# A minibinder against 2-amino-4-hydroxy-6-hydroxymethyldihydropteridine pyrophosphokinase

A tyrosine on a surface helix, one turn from a phenylalanine, marks this site on 2-amino-4-hydroxy-6-hydroxymethyldihydropteridine pyrophosphokinase, a folate biosynthesis enzyme, here from Rhodospirillales. Variants of a 68-residue minibinder were each ranked against the best design so far, called the reference. All structures and binding effects described here were computed, and only experiments could confirm them.

Target sequence: MFMILIALGANLPLTDDGSPYDTCFHAVEEMQKIETIHLVAVSSWYRTRPVPPDPTQPDFCNGVVRFSGAPDPVALLEALHEIEARFGRVRSVPNAARTLDLDLIDVNGMVRETGSPILPHPRAHLRTFVLRPLLDVAPDWVHPLLLRPARELFSALPERAEGEIRLW

Starting binder: QNAIADMSFEEKKATVKRLLEEGKKDELVAIKDAYLAEAAANGGVMTEDDAIVDLKAQRAVHRLERQQ

A model of the two together, with the target as the first chain:
């Protein structure tokens, strides 16, 4: 199975007049600059509530993007960390909420159980906010370690495992 | 039934930009929904050019929704 799946999450705007959606949009633009991967699908964007519920925390914008290519997974993770670091340098972030999270879910079915990155992502299959958008762009994805289809993994989640999820 | 399917990449980008400037939200929604359906039908794969156009169409819809 040859696909590269990257999950995005943000609950803070990049600038005062933006939104977490805009943060995710600009992150996809930065990922497109990585020469070893090519964008082939973008999920719808989803609003999720913090878990546990916290009315003082903003909702998250979540999505999954699918790329093709044959990147070195270590180099790809480093590139994603560089993007996160640039987004986190925005000085208008006054609390513990994150500007941007980029999670490497799968790189062409590789299994890496030690080192960095761990592949597939060790918790993605437990997260509604990952699996819901993942199904938009990779409905036939099979978890490379568990050998279970994404639809089965999603159906097995408790209705409130990661809080409520709806289209942004 | 993608209304822009036969256009070139540059024409698709220009169409999304024009629809945004004209405030044509329903047409932009139809474009992004067609790309979502294409991805679902083709195992999540479209051309890089079409994925870029989809990303721009989704952003255009978001912008128009914020203006309302």
């Amino acid at each position: 199975m040859f696909m590269i799946l990257i999950a995005l999450g943000a609950n803070l705007p990049l600038t005062d007049d933006g939104s977490p959606y805009d943060t995710c949009f600009h992150a996809v633009e930065e990922m497109q600059k990585i020469e070893t991967i090519h964008l082939v699908a973008v999920s719808s964007w989803y609003r999720t509530r913090p878990v546990p519920p916290d009315p003082t925390q903003p909702d998250f914008c979540n999505g999954v993007v699918r790329f093709s290519g044959a990147p070195d997974p270590v180099a790809l993770l480093e590139a994603l960390h560089e993007i996160e670091a640039r987004f986190g340098r925005v000085r208008s972030v006054p609390n513990a909420a994150r500007t941007l999270d980029l999670d490497l879910i799968d790189v062409n079915g590789m299994v890496r159980e030690t080192g960095s990155p761990i592949l597939p992502h060790p918790r993605a299959h437990l997260r509604t906010f990952v699996l819901r958008p993942l199904l938009d762009v990779a409905p036939d994805w099979v978890h490379p370690l568990l050998l279970r289809p994404a639809r089965e993994l999603f159906s097995a989640l408790p209705e409130r495992a990661e809080g409520e999820i709806r289209l942004w | 039934q993608n209304a822009i399917a036969d256009m070139s990449f540059e024409e698709k980008k220009a169409t999304v930009k024009r629809l945004l400037e004209e405030g044509k939200k329903d047409e932009l929604v139809a474009i992004k929904d067609a790309y979502l359906a294409e991805a679902a039908a083709n195992g999540g794969v479209m051309t890089e050019d079409d994925a870029i156009v989809d990303l721009k169409a989704q952003r255009a819809v978001h912008r128009l929704e914020r203006q309302q």

In the starting model, the binder's third helix made most of the contacts. Its Glu48 and Ala51 lay along the target strand running from His38 to Val42, Leu55 sat between that strand and the target helix, and Gln58, Arg59 and His62 gathered around target Tyr21.

## The two ends of the third helix

In our computational screen, Glu48→Val was predicted to weaken binding greatly. Binder Glu48 had rested against target His38, and with valine the binder had no reliable placement. A short, branched side chain may have lacked the reach, and valine also suits helices less well than glutamate.

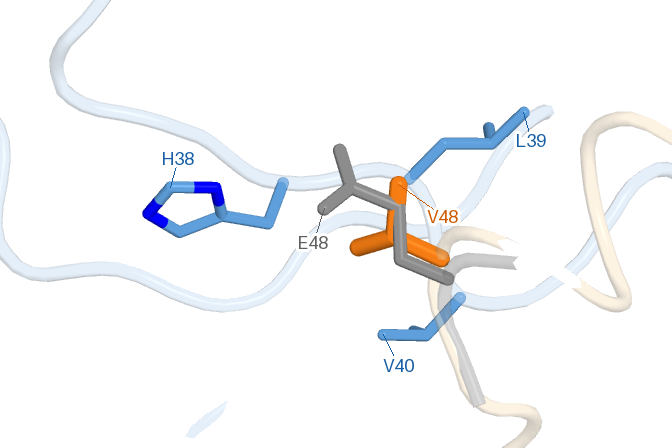
Glu48→Val overlaid on the reference pose, with the old side chain gray, the new one orange, and target His38, Leu39 and Val40 blue. Here and below, any dashes link polar atoms that lie close in one sampled model; the text counts only contacts that most of the models share.

Put simply, Arg59→Tyr was predicted to make the binder stick more tightly, and it became the reference. Arginine had lain against target Tyr21 and Phe25 and formed a salt bridge with Asp22. Tyrosine touched all three and hydrogen-bonded to Asp22, suggesting that a ring with a polar tip suited this aromatic patch and its acidic edge. Binder His62 also gained a hydrogen bond to target Asp22, and binder Val45 met target Arg66.

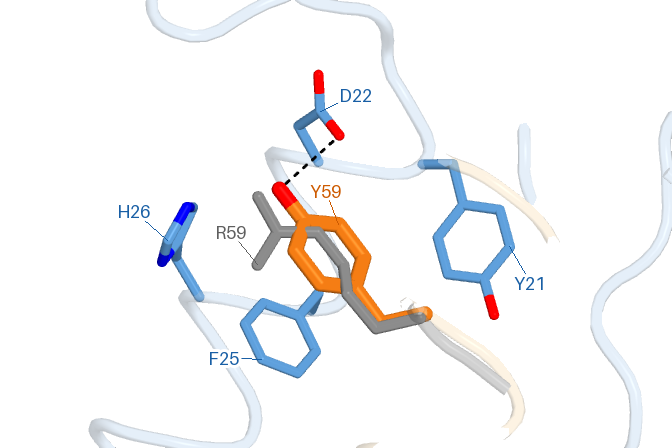
Arg59→Tyr beside target Tyr21, Asp22, Phe25 and His26.

For Gln58→Asn/Tyr59→Gly, predicted binding moved sharply downward. Binder Gln58 had hydrogen-bonded to target Tyr21 and the backbone of Ser43. The variant shortened that residue and replaced the neighboring ring with helix-destabilizing glycine. No dependable complex emerged, and either mutation could have been responsible.

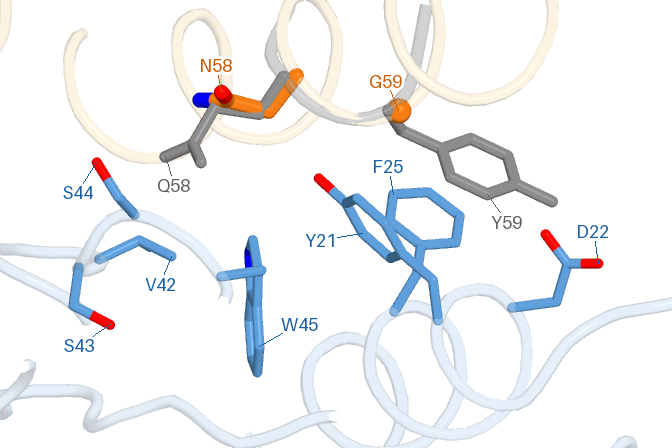
Gln58→Asn/Tyr59→Gly overlaid on the reference pose, near target Tyr21, Asp22, Phe25 and Ser43.

## The loop beside the target strand

Met46→Leu was predicted to strengthen binding greatly and was carried forward. Both residues made the same backbone-to-backbone hydrogen bond with target Val40. Elsewhere, binder Arg66 gained contact with target Ser19, while binder Leu36 lost contact with target Asp136. These shifts did not readily explain so large a gain, although leucine may have steadied the loop.

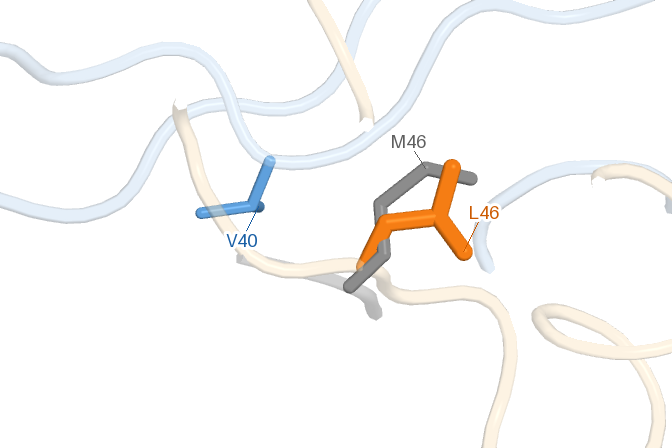
Met46→Leu beside target Val40.

Leu46→Met/Thr47→Ser was expected to make the binder hold much less tightly. The backbone bond to target Val40 survived, and binder residue 47 only grazed target Leu39 in either form. However, binder Val45 lost contact with target Val40, as did binder Arg66 with target Ser19. The result agreed with the earlier preference for leucine, though serine may have contributed.

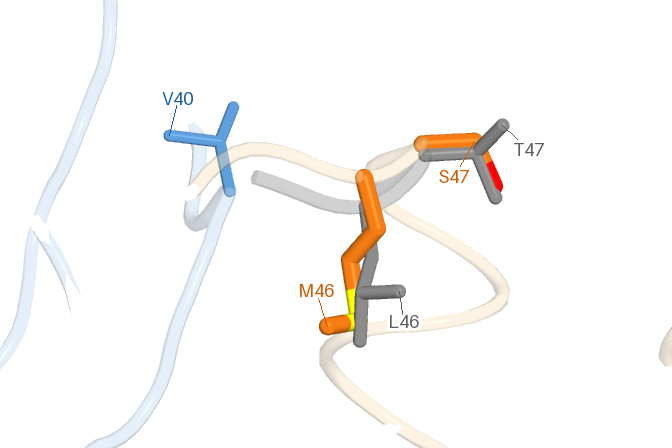
Leu46→Met/Thr47→Ser beside target Val40.

## Around target Tyr21 and Asp22

With Tyr59→Gln, the direction of predicted binding was steeply downward. Tyrosine's contacts with target Tyr21, Asp22 and Phe25 gave way to an uncertain binding position. Glutamine can also donate a hydrogen bond, so polarity alone was probably insufficient without the ring's broad surface.

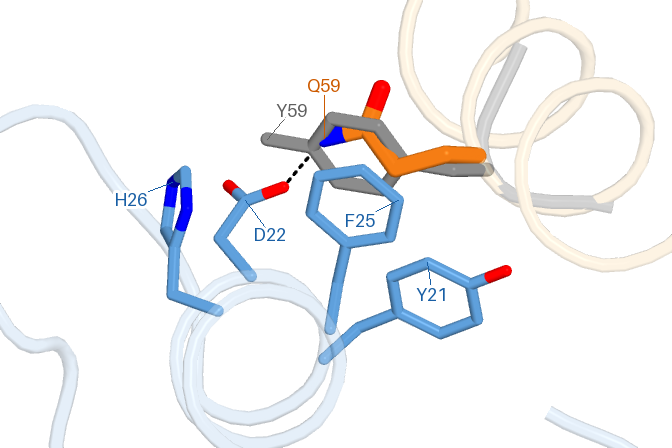
Tyr59→Gln among target Tyr21, Asp22, Phe25 and His26.

In the screen, His62→Gln was predicted to weaken binding severely. Binder His62 had hydrogen-bonded to target Ser19 and Asp22 while leaning on Tyr21, and the variant could not be placed with confidence. A rigid ring plausibly served these partners at once in a way that a flexible amide could not.

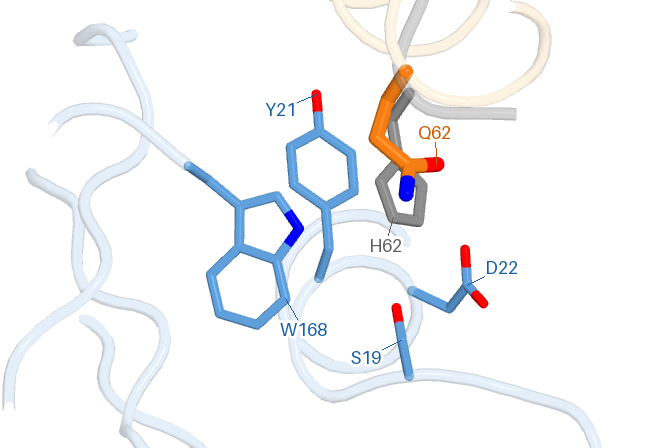
His62→Gln near target Ser19, Tyr21, Asp22 and Trp168.

## Between the target strand and helix

In short, Gly44→Val/Ala51→Tyr made the modelled binder stick far less tightly. Binder Gly44 had skimmed the target near Val40 and Val137, and Ala51 had fitted against target Leu39 and Val40. No convincing arrangement remained. Both mutations added bulk close to the target, so crowding was a reasonable inference, but their effects could not be separated.

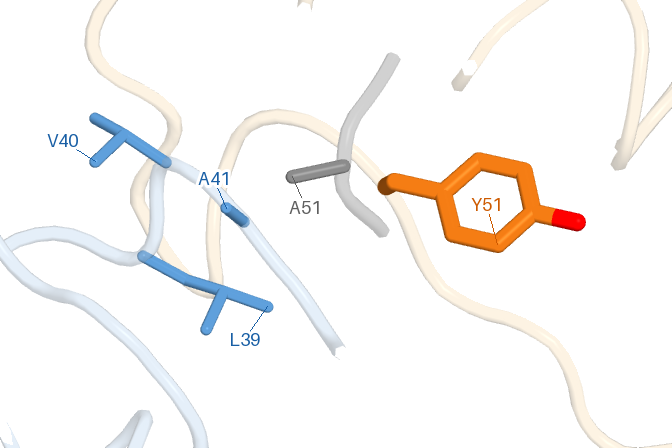
Ala51→Tyr overlaid on the reference pose, beside target Leu39, Val40 and Ala41.

For Val45→Lys/Tyr59→Lys, computed binding fell a long way. Binder Val45 had touched target Val40 and Arg66, and Tyr59 had covered the aromatic patch, whereas the variant's contacts were unresolved. Placing a positive charge near target Arg66, removing the ring, or both could have caused the loss.

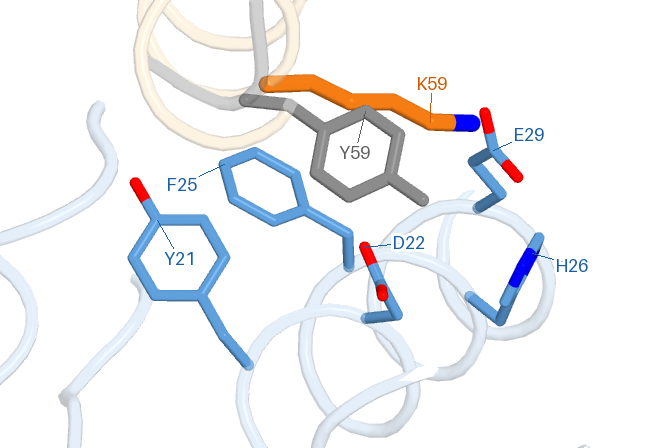
Tyr59→Lys near target Tyr21, Asp22, Phe25 and Glu29.

Leu55→Phe was predicted to weaken binding. Leucine had nestled against target Phe25, Val28 and Val42. Phenylalanine kept those partners and reached Glu29, but binder Gln58 lost its bond to target Ser43, and binder Arg66 left target Ser19. The larger ring may have nudged the helix out of position, so touching more residues need not mean fitting better.

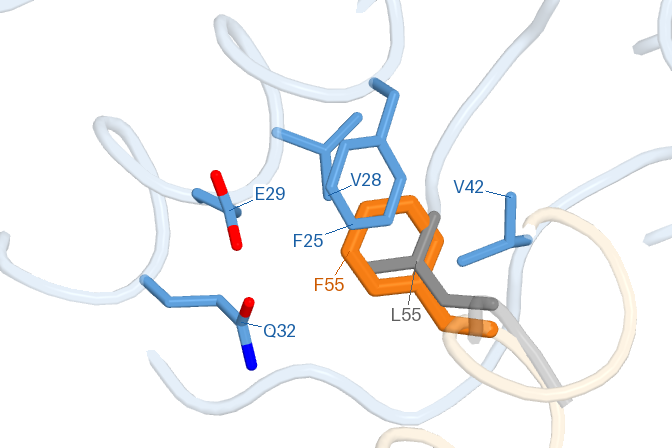
Leu55→Phe against target Phe25, Val28, Glu29 and Val42.

Put simply, Leu55→Met was expected to leave the binder sticking about as before, and the reference kept leucine. Methionine met the same hydrophobic residues, presumably flexing to fit, and binder Ile52 gained contact with target Gln32. The bond from binder Gln58 to target Ser43 disappeared here too, so its loss alone was unlikely to explain the phenylalanine result.

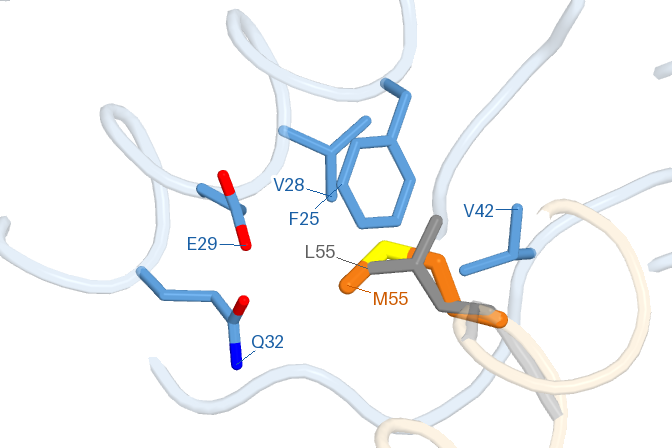
Leu55→Met against target Phe25, Val28, Gln32 and Val42.

With Leu46→Tyr/Leu55→Glu, predicted binding dropped sharply. The leucines had supplied the backbone bond to target Val40 and the packing around target Val28, and the variant had no trustworthy pose. Burying a charge on a hydrophobic surface is usually costly, but the bulky tyrosine in the loop may also have mattered.

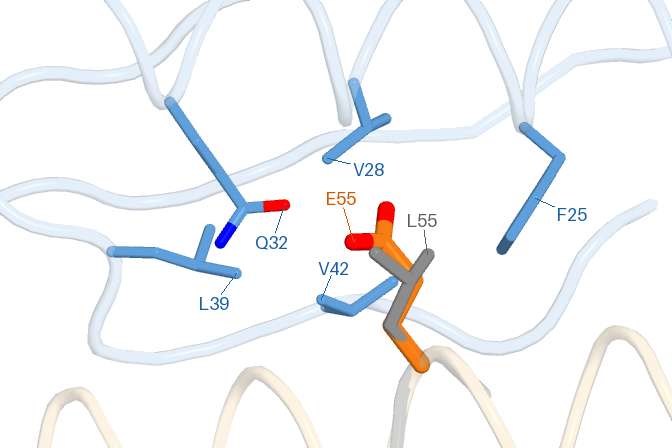
Leu55→Glu overlaid on the reference pose, near target Phe25, Val28, Leu39 and Val42.

## The second helix and adjoining loop

In our screen, Leu36→Ala/Ala39→Arg was predicted to strengthen binding, and both mutations entered the reference. Binder Leu36 had only brushed target Ser44, and alanine made no lasting contact at either position. Arg39 hydrogen-bonded to the backbones of target Val42 and Asp136, while binder Asp54 settled against Val42. Arginine's long reach toward backbone carbonyls offered a likely explanation, though neither mutation was tested alone.

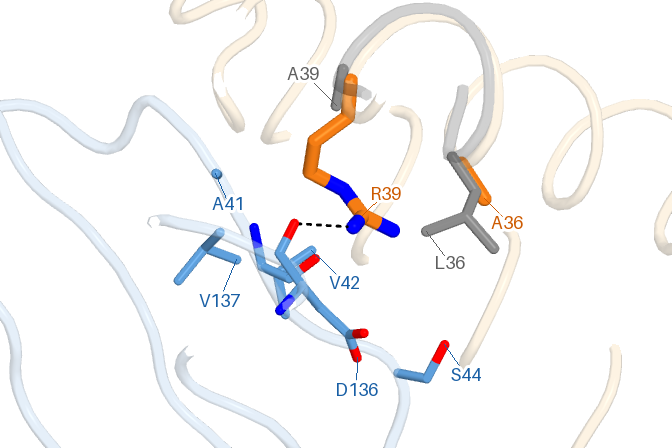
Leu36→Ala/Ala39→Arg near target Val42, Ser44, Asp136 and Val137.

Val45→Glu left the predicted grip on the target much the same, so valine stayed. Glutamate retained the contacts with target Val40 and Arg66 and added a salt bridge to the latter. Surface salt bridges often gain little because both charges give up interactions with water, which may have applied here.

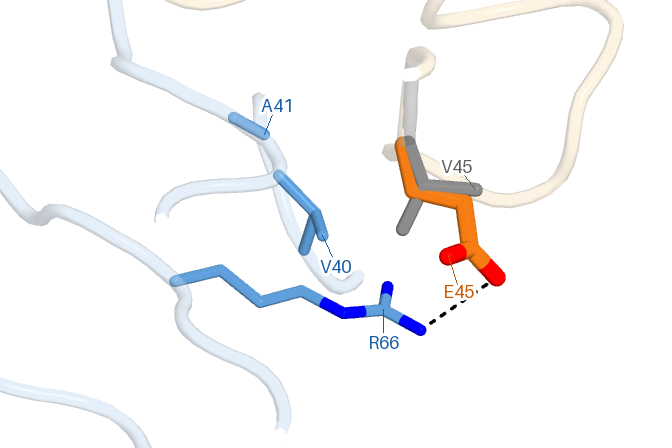
Val45→Glu beside target Val40, Ala41 and Arg66.

## Along the face of the third helix

For Leu55→Ile, the direction of computed binding was downward. Both isomers touched target Phe25, Val28 and Val42, so the contacts did not explain the difference. Branching nearer the backbone may have made the fit less comfortable.

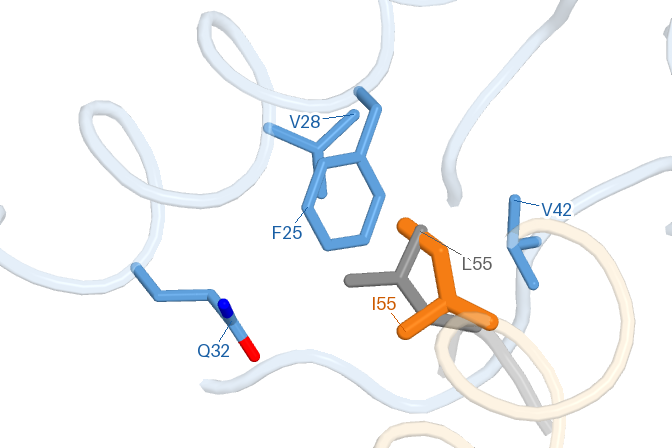
Leu55→Ile against target Phe25, Val28, Gln32 and Val42.

Glu48→Asp/Tyr59→Met was predicted to weaken binding. The shorter Asp48 lost target His38 and only just reached Leu39 and Val40. Met59 still covered target Tyr21, Asp22 and Phe25, but neither it nor binder His62 hydrogen-bonded to Asp22, and binder Val45 lost target Val40. Both mutated positions gave up interactions, so neither could be singled out.

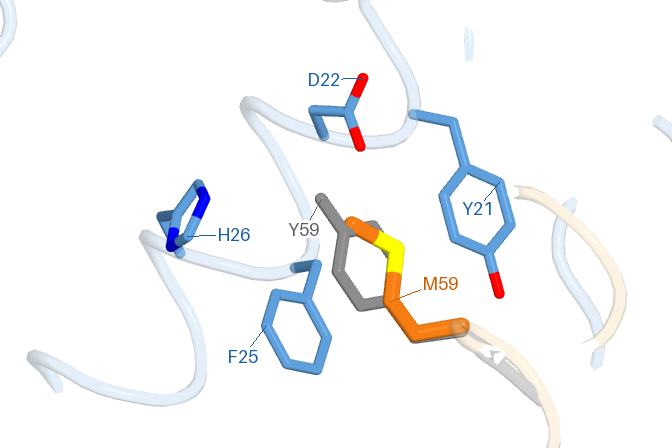
Tyr59→Met beside target Tyr21, Asp22, Phe25 and His26.

## The whole interface

The best design carried Leu36→Ala/Ala39→Arg/Met46→Leu/Arg59→Tyr. It had a confidently modelled interface and was predicted to bind far better than the start.

Final binder: QNAIADMSFEEKKATVKRLLEEGKKDELVAIKDAYAAERAANGGVLTEDDAIVDLKAQYAVHRLERQQ

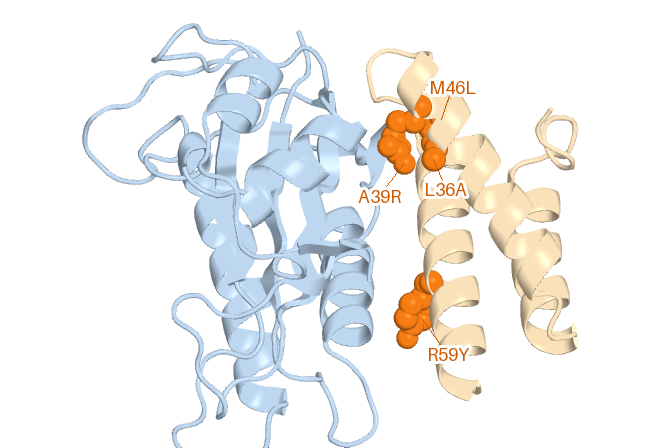
The final complex, with the target pale blue, the binder pale orange, and side chains that differ from the start as orange spheres.

The predictions favored rings able to both pack and hydrogen-bond around target Tyr21 and Asp22, namely binder Tyr59 and His62, with Gln58 retained beside them. At binder position 55 they favored leucine or methionine against target Phe25, Val28 and Val42. Along the target strand, they preferred Glu48 reaching His38 and Leu46 in the binder loop, while position 45 accepted valine or glutamate. Binder Arg39, introduced together with Ala36, added bonds to the target backbone.

The same predictions argued against valine at binder position 48, phenylalanine or isoleucine at 55, and glutamine at 59 or 62. More tentatively, because the evidence came from paired mutations, they favored keeping positions 44 and 51 small and avoiding positive charge at 45 or negative charge at 55.